The target is a hemerythrin-like domain-containing protein from Candidatus Moranbacteria.

Target sequence, possibly one domain of the protein: MIIPWKDEYSLGIASIDTQHKKLIGTINTLGDTLLTGSKKSDIDTAIAQMETYMKEHFFFEEEYFKTLQYDGTAEHITEHQVFLDKTKDFRTRALDEEDAMLSIEILGYLEEWFLHHVLVVDRQYVSDFQAHGIN

Starting nanobody, numbered sequentially along the chain: QVQLVESGGGLVQAGGSLRLSCAASGFTVSLSSFYWYRQAPGKEREWVAAILLLGGRTEYADSVKGRFTISRDNAKNTVYLQMNSLKPEDTAVYYCYVMRRGDYWGQGTQVTVSA

In silico complex, binder last:
């Protein structure tokens, strides 16, 4: 297990907290895959599954940003795009059987990204969401 | 302004030890994964060690396993690489690296291991 859920990660918005728990789940599944010496195809599949949940989470947030005209929208969407570009790079490199250190890069990136995303980036919109009745 | 400053390199005889330091500023080391890389003359930069964010999990290149230890000291905002049983093949410039929404490298510190 790479990232245990902690109550401190809760934003107090049930739909977002549920999605963040799912994202933690996909990161932990990928971490277990990497730590057990799994095949490159298993690593690629785990990255793809994580990407799917991330895109769903990003779409959910971005639809609310549009509805609320959230001031931080542009910066937040940029954070989402940078992440998706990075995971696309990881997937391309995961198909190269000679990149033995890629797994460690992926884990370090995902841990740091998730904690920064939850503790800093997503927290910035919480008061705006709650003011509009999004719980 | 993320900054990484390595120190502790030098000349050492084979079988000896060195401890490298990577002092960080502009962020808290307890919230980042850190990596040591090295580059020997005429070679590509290669990964050496990592200390991951959660649980203090450490990973090493096969060439240094059992000889090198990465650690972090949150109070000093510093990451270390303890290098034991050094070999001439460990001669390189050593860089610390962090991947915080960008690639941040230190300036490097030279390690030279004489036969």
């Amino acid at each position: 297990m790479i990232i245990p859920w902690k109550d401190e990660y809760s934003l107090g918005i049930a739909s977002i907290d549920t999605q963040h728990k799912k994202l933690i789940g996909t990161i932990n599944t990928l971490g277990d895959t990497l730590l057990t010496g799994s095949k490159k195809s298993d690593i690629d599949t785990a990255i793809a599954q994580m990407e799917t949940y991330m895109k769903e989470h990003f779409f959910f947030e971005e639809e609310y940003f549009k509805t609320l005209q959230y001031d931080g929208t542009a910066e937040h969407i940029t954070e989402h795009q940078v992440f998706l570009d990075k995971t696309k790079d990881f997937r391309t490199r995961a198909l190269d059987e000679e990149d033995a250190m890629l797994s460690i890069e992926i884990l370090g990136y995902l841990e740091e990204w998730f904690l920064h995303h939850v503790l800093v980036v997503d927290r910035q919109y919480v008061s705006d969401f709650q003011a509009h009745g999004i719980n | 302004q993320v900054q990484l400053v390595e120190s502790g390199g030098g000349l050492v005889q084979a079988g000896g030890s060195l401890r490298l330091s990577c002092a960080a500023s502009g962020f808290t080391v307890s919230l980042s994964s850190f990596y040591w890389y090295r580059q020997a003359p005429g070679k590509e930069r290669e990964w050496v060690a990592a200390i991951l964010l959660l649980g203090g999990r450490t990973e090493y290149a096969d060439s240094v396993k059992g000889r090198f230890t990465i650690s972090r000291d949150n109070a000093k905002n510093t990451v270390y690489l303890q290098m034991n049983s050094l070999k001439p093949e460990d001669t390189a410039v050593y860089y610390c690296y962090v991947m915080r929404r960008g690639d941040y490298w230190g300036q490097g510190t030279q390690v030279t291991v004489s036969a």

All structures and binding effects described here are computed, and none has been measured.

The first candidate carries E59D, in the binder's CDR2. Following this mutation, the nanobody is predicted to bind more weakly than the starting design, which remains the baseline. E59 rests against the target's I104, whereas the aspartate variant cannot be placed on the target with confidence. Both residues are negatively charged, but aspartate is one methylene shorter. A reasonable inference is that position 59 needs enough reach to lay some nonpolar surface against the isoleucine.

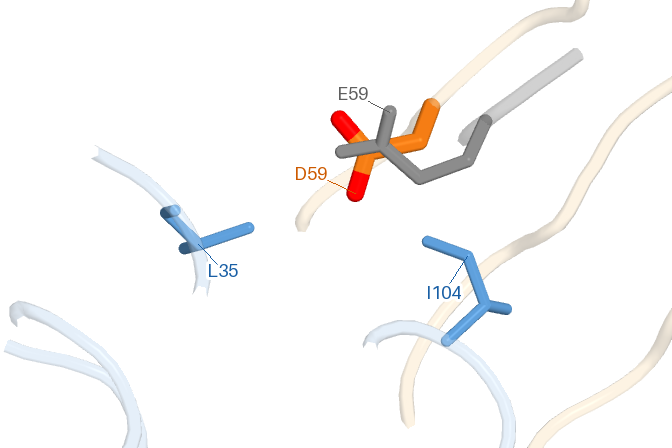
E59D is shown near the target's L35 and I104, with the old side chain in gray, the new one in orange and target residues in blue. Each close-up shows one of several predicted models, with close polar atoms joined by dashes; a bond that most other predictions lack is treated as absent in the text.

The next mutation is L53W, also in CDR2. By the model's reckoning, this variant is a weaker binder than the baseline, and leucine stays. L53 makes a backbone hydrogen bond to the target's E111 and nestles against E111, E112 and L115. With tryptophan, no reliable binding arrangement emerges. Even glutamates offer a hydrophobic neighbour something to touch, through their methylene groups, but a broad, rigid indole is probably too large for the space between these helical residues.

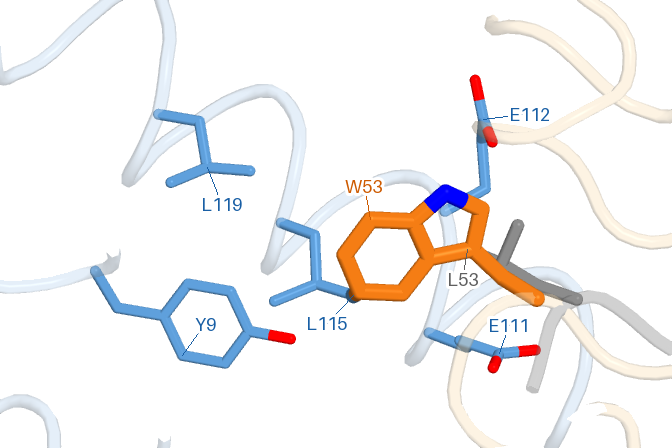
L53W is shown with the target's Y9, E111, E112, L115 and L119.

In CDR3, the R100N mutation boosts predicted affinity, and this candidate becomes the baseline. Arginine only grazes the target's E112, and the same is true of asparagine. Elsewhere, the binder's L54 gains a backbone hydrogen bond to target E111, while its L52 loses close contact with target L107. The contacts at position 100 do not explain the gain, though a small shift in how the nanobody sits might. Notice that an arginine near a glutamate does not necessarily form a useful salt bridge.

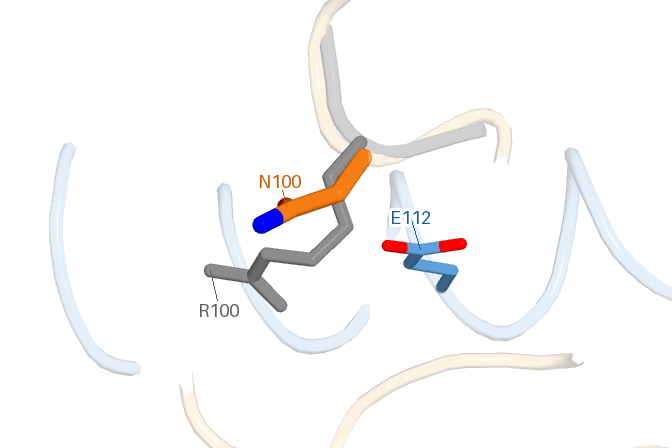
R100N is shown beside the target's E112.

Further along CDR3 comes D103Y. Versus the baseline, it is expected to bind worse, so it is dropped. In the baseline, the binder's D103 forms a salt bridge with the target's K86. Tyrosine has no negative charge to offer that lysine, and the modelled complex becomes uncertain. Losing the charge pair is a plausible cause, although the added bulk of the ring could also contribute.

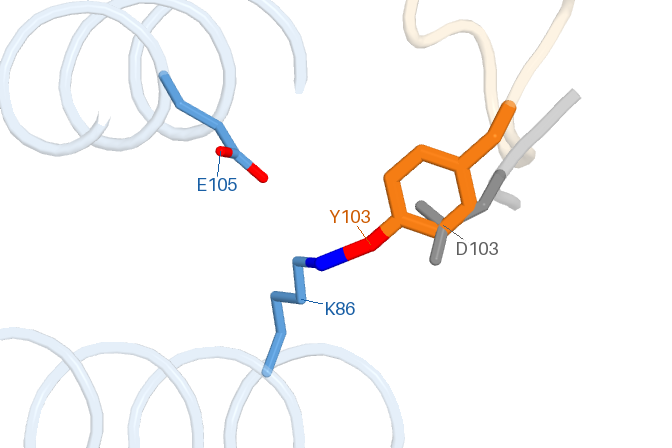
D103Y is shown with the target's K86 and E105.

One candidate combines L53K in CDR2 with M99N in CDR3. Once these are introduced, the nanobody becomes a far weaker binder in the prediction, and neither is kept. Before the change, L53 lies against the target's E111, E112 and L115, and M99 against its E105 and Y109. Afterwards, the model finds no convincing fit. Lysine might seem a natural partner for glutamates, but these substitutions put polar groups where hydrophobic side chains were covering the target's surface. That may explain the loss, but we cannot divide it between them.

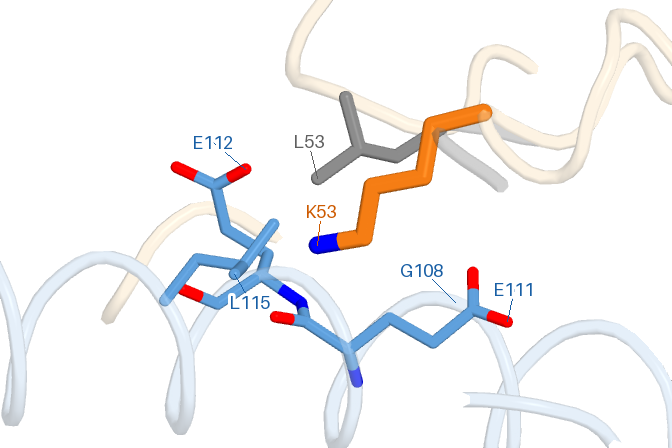
L53K, one mutation of the pair, is shown with the target's G108, E111, E112 and L115.

Now pair S33N in CDR1 with D103V in CDR3. What happens to predicted binding is that it falls sharply, and the baseline stands. S33 sits lightly against the target's G108, E111 and E112, and D103 pairs with target K86. The double mutant has no well-defined position on the target. Valine cannot make the salt bridge, and asparagine needs more room than serine close to a helix. Either could be costly, and this candidate does not separate the effects.

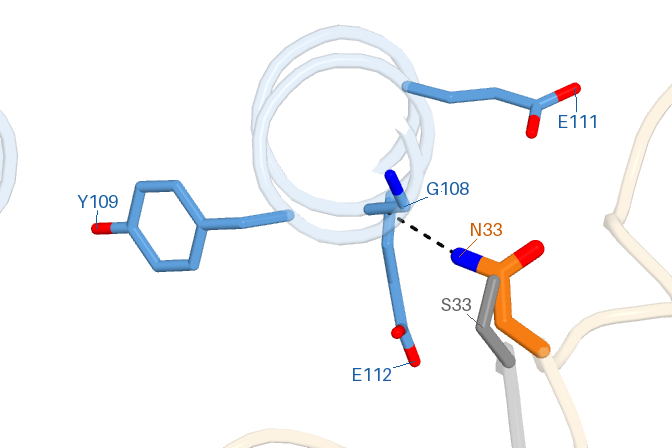
S33N, one mutation of the pair, is shown with the target's G108, Y109, E111 and E112.

Back in CDR2, consider L52Y. Following this mutation, the nanobody is predicted to bind much more weakly, so L52 is retained. The leucine makes only glancing contact with the target's I104, L107, G108 and E111, and the tyrosine variant fails to settle into a dependable complex. Light contact does not imply spare room. Position 52 faces the target helix closely, and a longer, stiffer ring tipped with a hydroxyl may have nowhere to go.

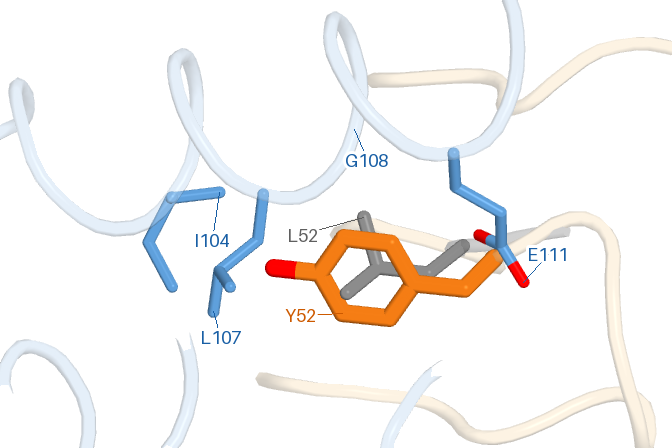
L52Y is shown with the target's I104, L107, G108 and E111.

Another CDR2 candidate is R57K. By the model's reckoning, it is a far weaker binder than the baseline, and it is set aside. R57 leans on the target's L35, while with lysine the nanobody's placement is left in doubt. Since both side chains are positive, net charge is not the explanation. Arginine's greater length and flat guanidinium group may cover the leucine better, although so modest a contact hardly accounts for so large a loss.

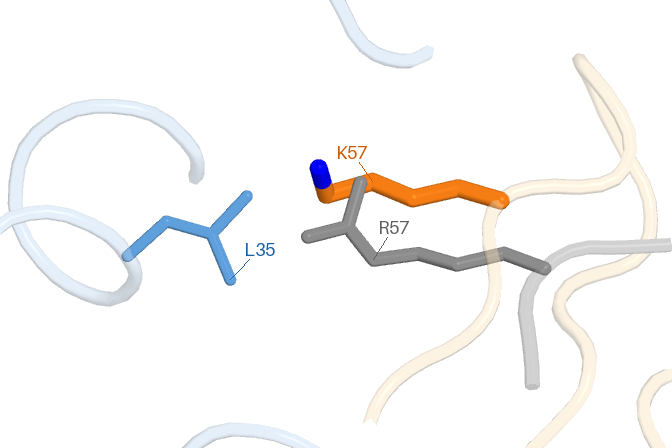
R57K is shown beside the target's L35.

The R101M mutation, in CDR3, compromises predicted affinity and is not carried forward. The binder's R101 forms a salt bridge with the target's E79 and lies against its H116. Methionine is also long and flexible, but it is uncharged, and it keeps no consistent contact with the target. The binder's S33 picks up a backbone hydrogen bond to target E112, without making up the difference. This suggests that the charged tip of arginine is what holds this part of the loop to the target.

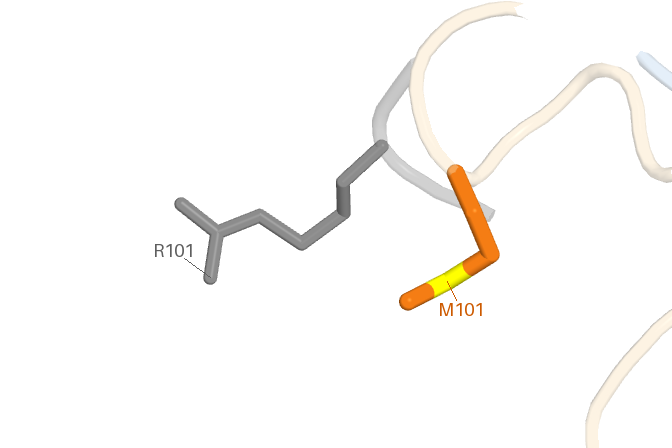
R101M is shown with the old binder overlaid on the new pose, and no target residue is near enough to be drawn.

Take L31R in CDR1 together with L54F in CDR2. Versus the baseline, this candidate is predicted to bind better, and both mutations are carried forward. L31 just brushes the target's E112, while R31 brushes E112 and L119. L54 contacts the target's I3 and E111, with a backbone hydrogen bond to the latter. F54 lacks that bond in this model but spreads across I3, P4, E111 and L115, and the binder's L52 regains its contact with target L107. An aromatic ring suits this largely hydrophobic patch, where the target's N-terminal loop meets a helix. Still, the improvement belongs to the pair, since neither mutation is tested alone.

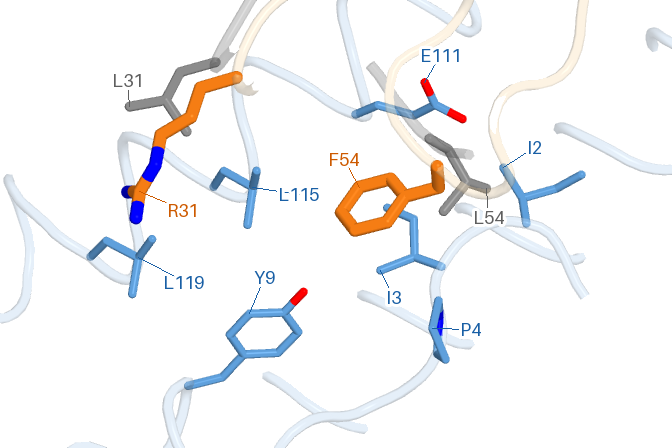
L54F and L31R are shown with the target's I2, I3, P4, Y9, E111, L115 and L119.

Position 33 now changes by itself, with S33Y. Once it is introduced, the nanobody is expected to be a much weaker binder, and serine stays. In this baseline, S33 fits against the target's G108, whereas the tyrosine variant yields no trustworthy complex. Glycine has no side chain, so a partner can approach the helix backbone very closely there. A large ring at that point probably holds the two surfaces apart.

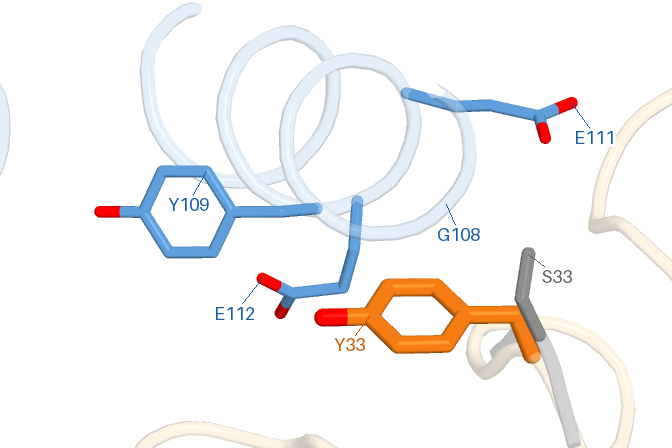
S33Y is shown with the target's G108, Y109, E111 and E112.

The next candidate joins R57L in CDR2 to M99P in CDR3. What happens to modelled binding is that it goes down, leaving the baseline unchanged. Leucine at 57 still touches the target's L35, as arginine does. Proline at 99, however, has no stable contact with the target, where methionine reaches E105 and Y109. Proline is short and constrains the backbone, which makes it a likely contributor, but R57L is not thereby shown to be harmless.

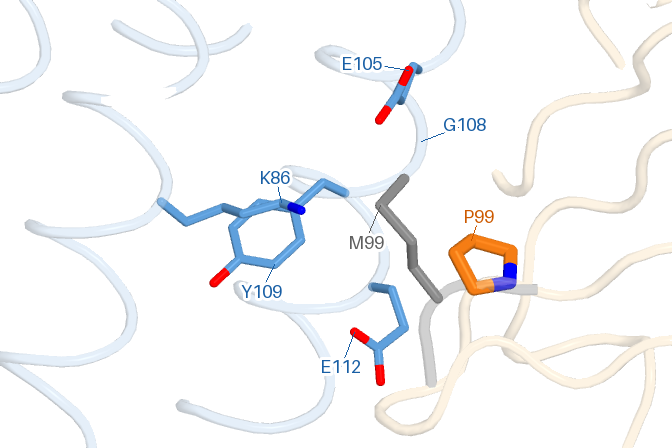
M99P, one mutation of the pair, is shown with the target's K86, E105, G108, Y109 and E112.

R57K returns, this time in the baseline containing R31 and F54. Following the mutation, the nanobody is predicted to bind more weakly, and arginine is kept. Here lysine does preserve the contact with the target's L35. The losses lie elsewhere: the binder's S32 gives up a hydrogen bond to target E112, and its M99 pulls away from target E105. Position 57 may therefore influence how the whole nanobody sits. Lysine is disfavoured in both backgrounds, though less severely in this one.

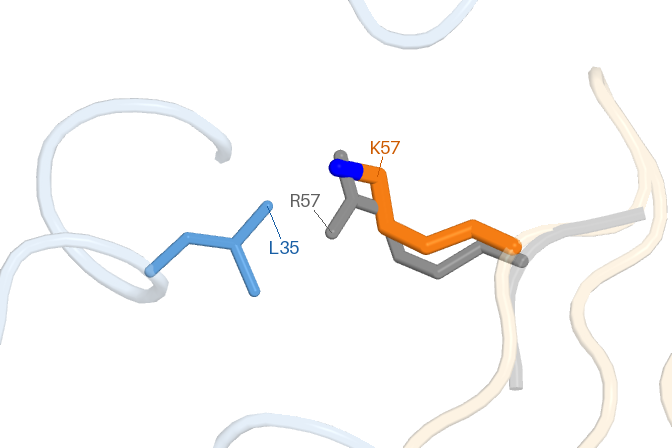
R57K, in the later baseline, is shown beside the target's L35.

Two CDR3 mutations follow, Y97L and N100D. By the model's reckoning, this variant is a weaker binder than the baseline, and both are discarded. Y97 skims the target's E105, while the shorter leucine makes no lasting contact. N100, which in this baseline hydrogen-bonds to target E112, becomes an aspartate that brings its negative charge close to that glutamate. The binder's M99 also loses contact with target Y109. Turning a hydrogen bond into a repulsion is a plausible penalty, though Y97L may share the responsibility.

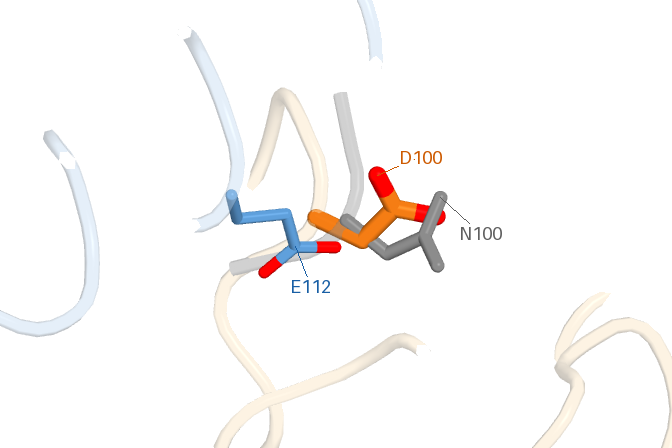
N100D, one mutation of the pair, is shown beside the target's E112.

In CDR2, the combination of L53P and F54L leaves predicted affinity about where it was, so the baseline is not replaced. L53 touches the target's E111 and L115 and makes a backbone hydrogen bond to E111. P53 touches these and E112, but loses the bond, and proline has no backbone NH to donate. L54 now supplies a backbone bond to E111, and compared with phenylalanine it trades target P4 for F114 while keeping I3, E111 and L115. In CDR1, R31 settles against the target's L115 and L119, and S33 hydrogen-bonds to the backbone of target G108. Gains and losses appear to balance, suggesting that this loop has more than one workable hydrophobic arrangement.

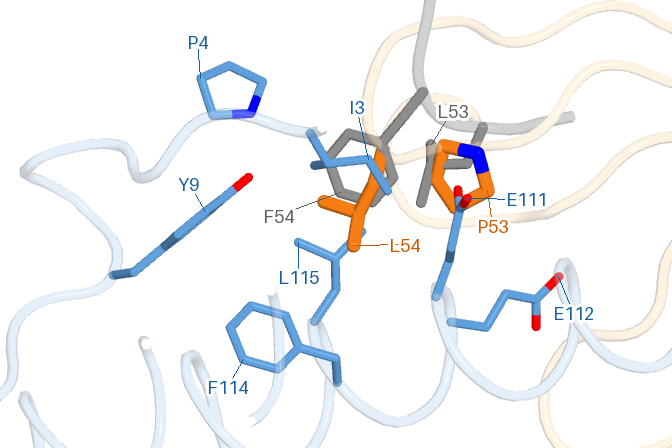
F54L and L53P are shown with the target's I3, P4, Y9, E111, E112, F114 and L115.

Now consider E59Y. Versus the baseline, it is predicted to bind better, and it becomes the new baseline. Glutamate reaches only the target's I104, while tyrosine spans I104 and L35. The binder's R57 also gains a contact with target I2. Both partners of Y59 are hydrophobic, so an uncharged ring plausibly suits them better than a carboxylate. This agrees with the result for the shorter aspartate: reach and nonpolar surface seem to count here.

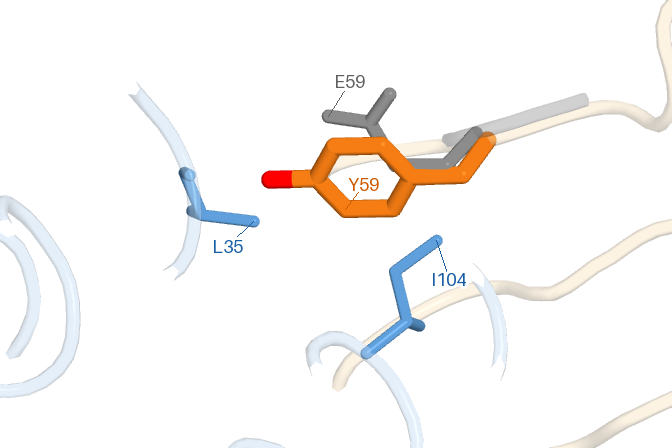
E59Y is shown with the target's L35 and I104.

The following candidate combines L53I and Y59F. Once these are introduced, the nanobody becomes a tighter binder in the prediction, and both are kept. In the baseline's model, L53 contacts the target's E111 and L115. Isoleucine adds E112 and restores the backbone hydrogen bond to E111, while the neighbouring F54 regains contact with target P4. F59 covers the target's L35 and I104 just as tyrosine does, so those contacts do not need the hydroxyl. Isoleucine's branching may seat the loop better, and phenylalanine may be easier to bury, but their contributions cannot be separated.

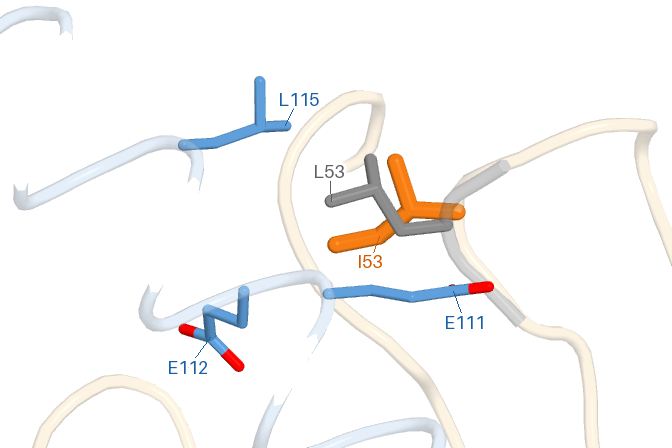
L53I, one mutation of the pair, is shown with the target's E111, E112 and L115.

In CDR1, the next mutation is S33I. What happens to predicted binding is that it drops steeply, and serine is retained. S33 lightly touches the target's G108, E111 and E112, while isoleucine presses more fully against G108 and E112. Closer contact is evidently not enough. Every larger residue tried at 33 appears in a much poorer candidate, which suggests crowding against the helix, and isoleucine also removes a hydroxyl capable of hydrogen bonding.

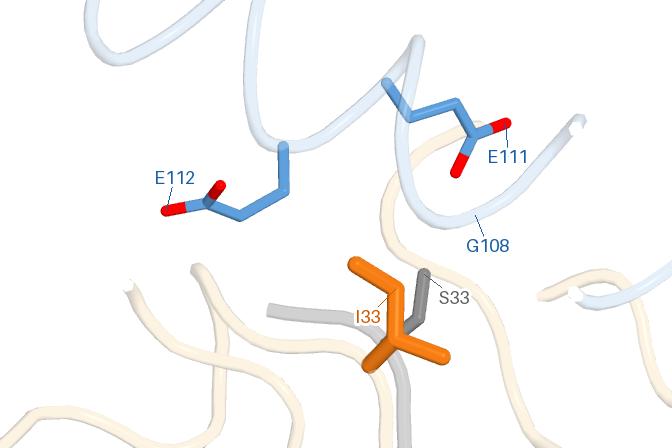
S33I is shown with the target's G108, E111 and E112.

The best design overall carries L31R, L53I, L54F, E59F and R100N relative to the start. It is predicted to bind far better than the starting nanobody, although confidence in its modelled interface is only moderate.

Final sequence: QVQLVESGGGLVQAGGSLRLSCAASGFTVSRSSFYWYRQAPGKEREWVAAILIFGGRTFYADSVKGRFTISRDNAKNTVYLQMNSLKPEDTAVYYCYVMNRGDYWGQGTQVTVSA

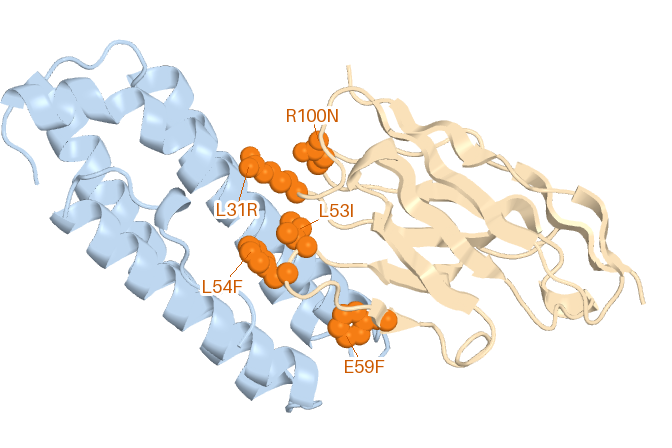
The whole final complex is shown with the target in pale blue, the binder in pale orange and the side chains that differ from the start as orange spheres.

For this target, the predictions favour hydrophobic coverage from CDR2, fitted closely to the space available. Position 52 suits leucine, against the target's I104 and L107. Position 53 suits a compact nonpolar residue such as isoleucine, against E111, E112 and L115, with the loop's backbone hydrogen-bonded to E111. Position 54 takes phenylalanine, or leucine alongside P53, over the target's N-terminal loop and L115. Position 59 prefers an aromatic ring across L35 and I104. The binder's Y35 and framework W47, neither of them varied, extend this surface over the target's M101 and I104.

Around that core, the predictions favour keeping R101 for the target's E79 and H116, M99 for its E105 and Y109, and arginine at 57. D103 is also worth keeping, although its salt bridge to target K86 is not seen in the final model. Near target E112, they favour a small serine at 33 and a neutral asparagine at 100, with the binder's S32 supplying a hydrogen bond and R31 resting on target L115. The changes to avoid are large rings at 52 and 53, added bulk at 33, lysine at 57, aspartate at 59 and loss of the charge at 101 or 103. On the weaker evidence of paired mutations, also avoid lysine at 53, a short residue at 99 and a negative charge at 100.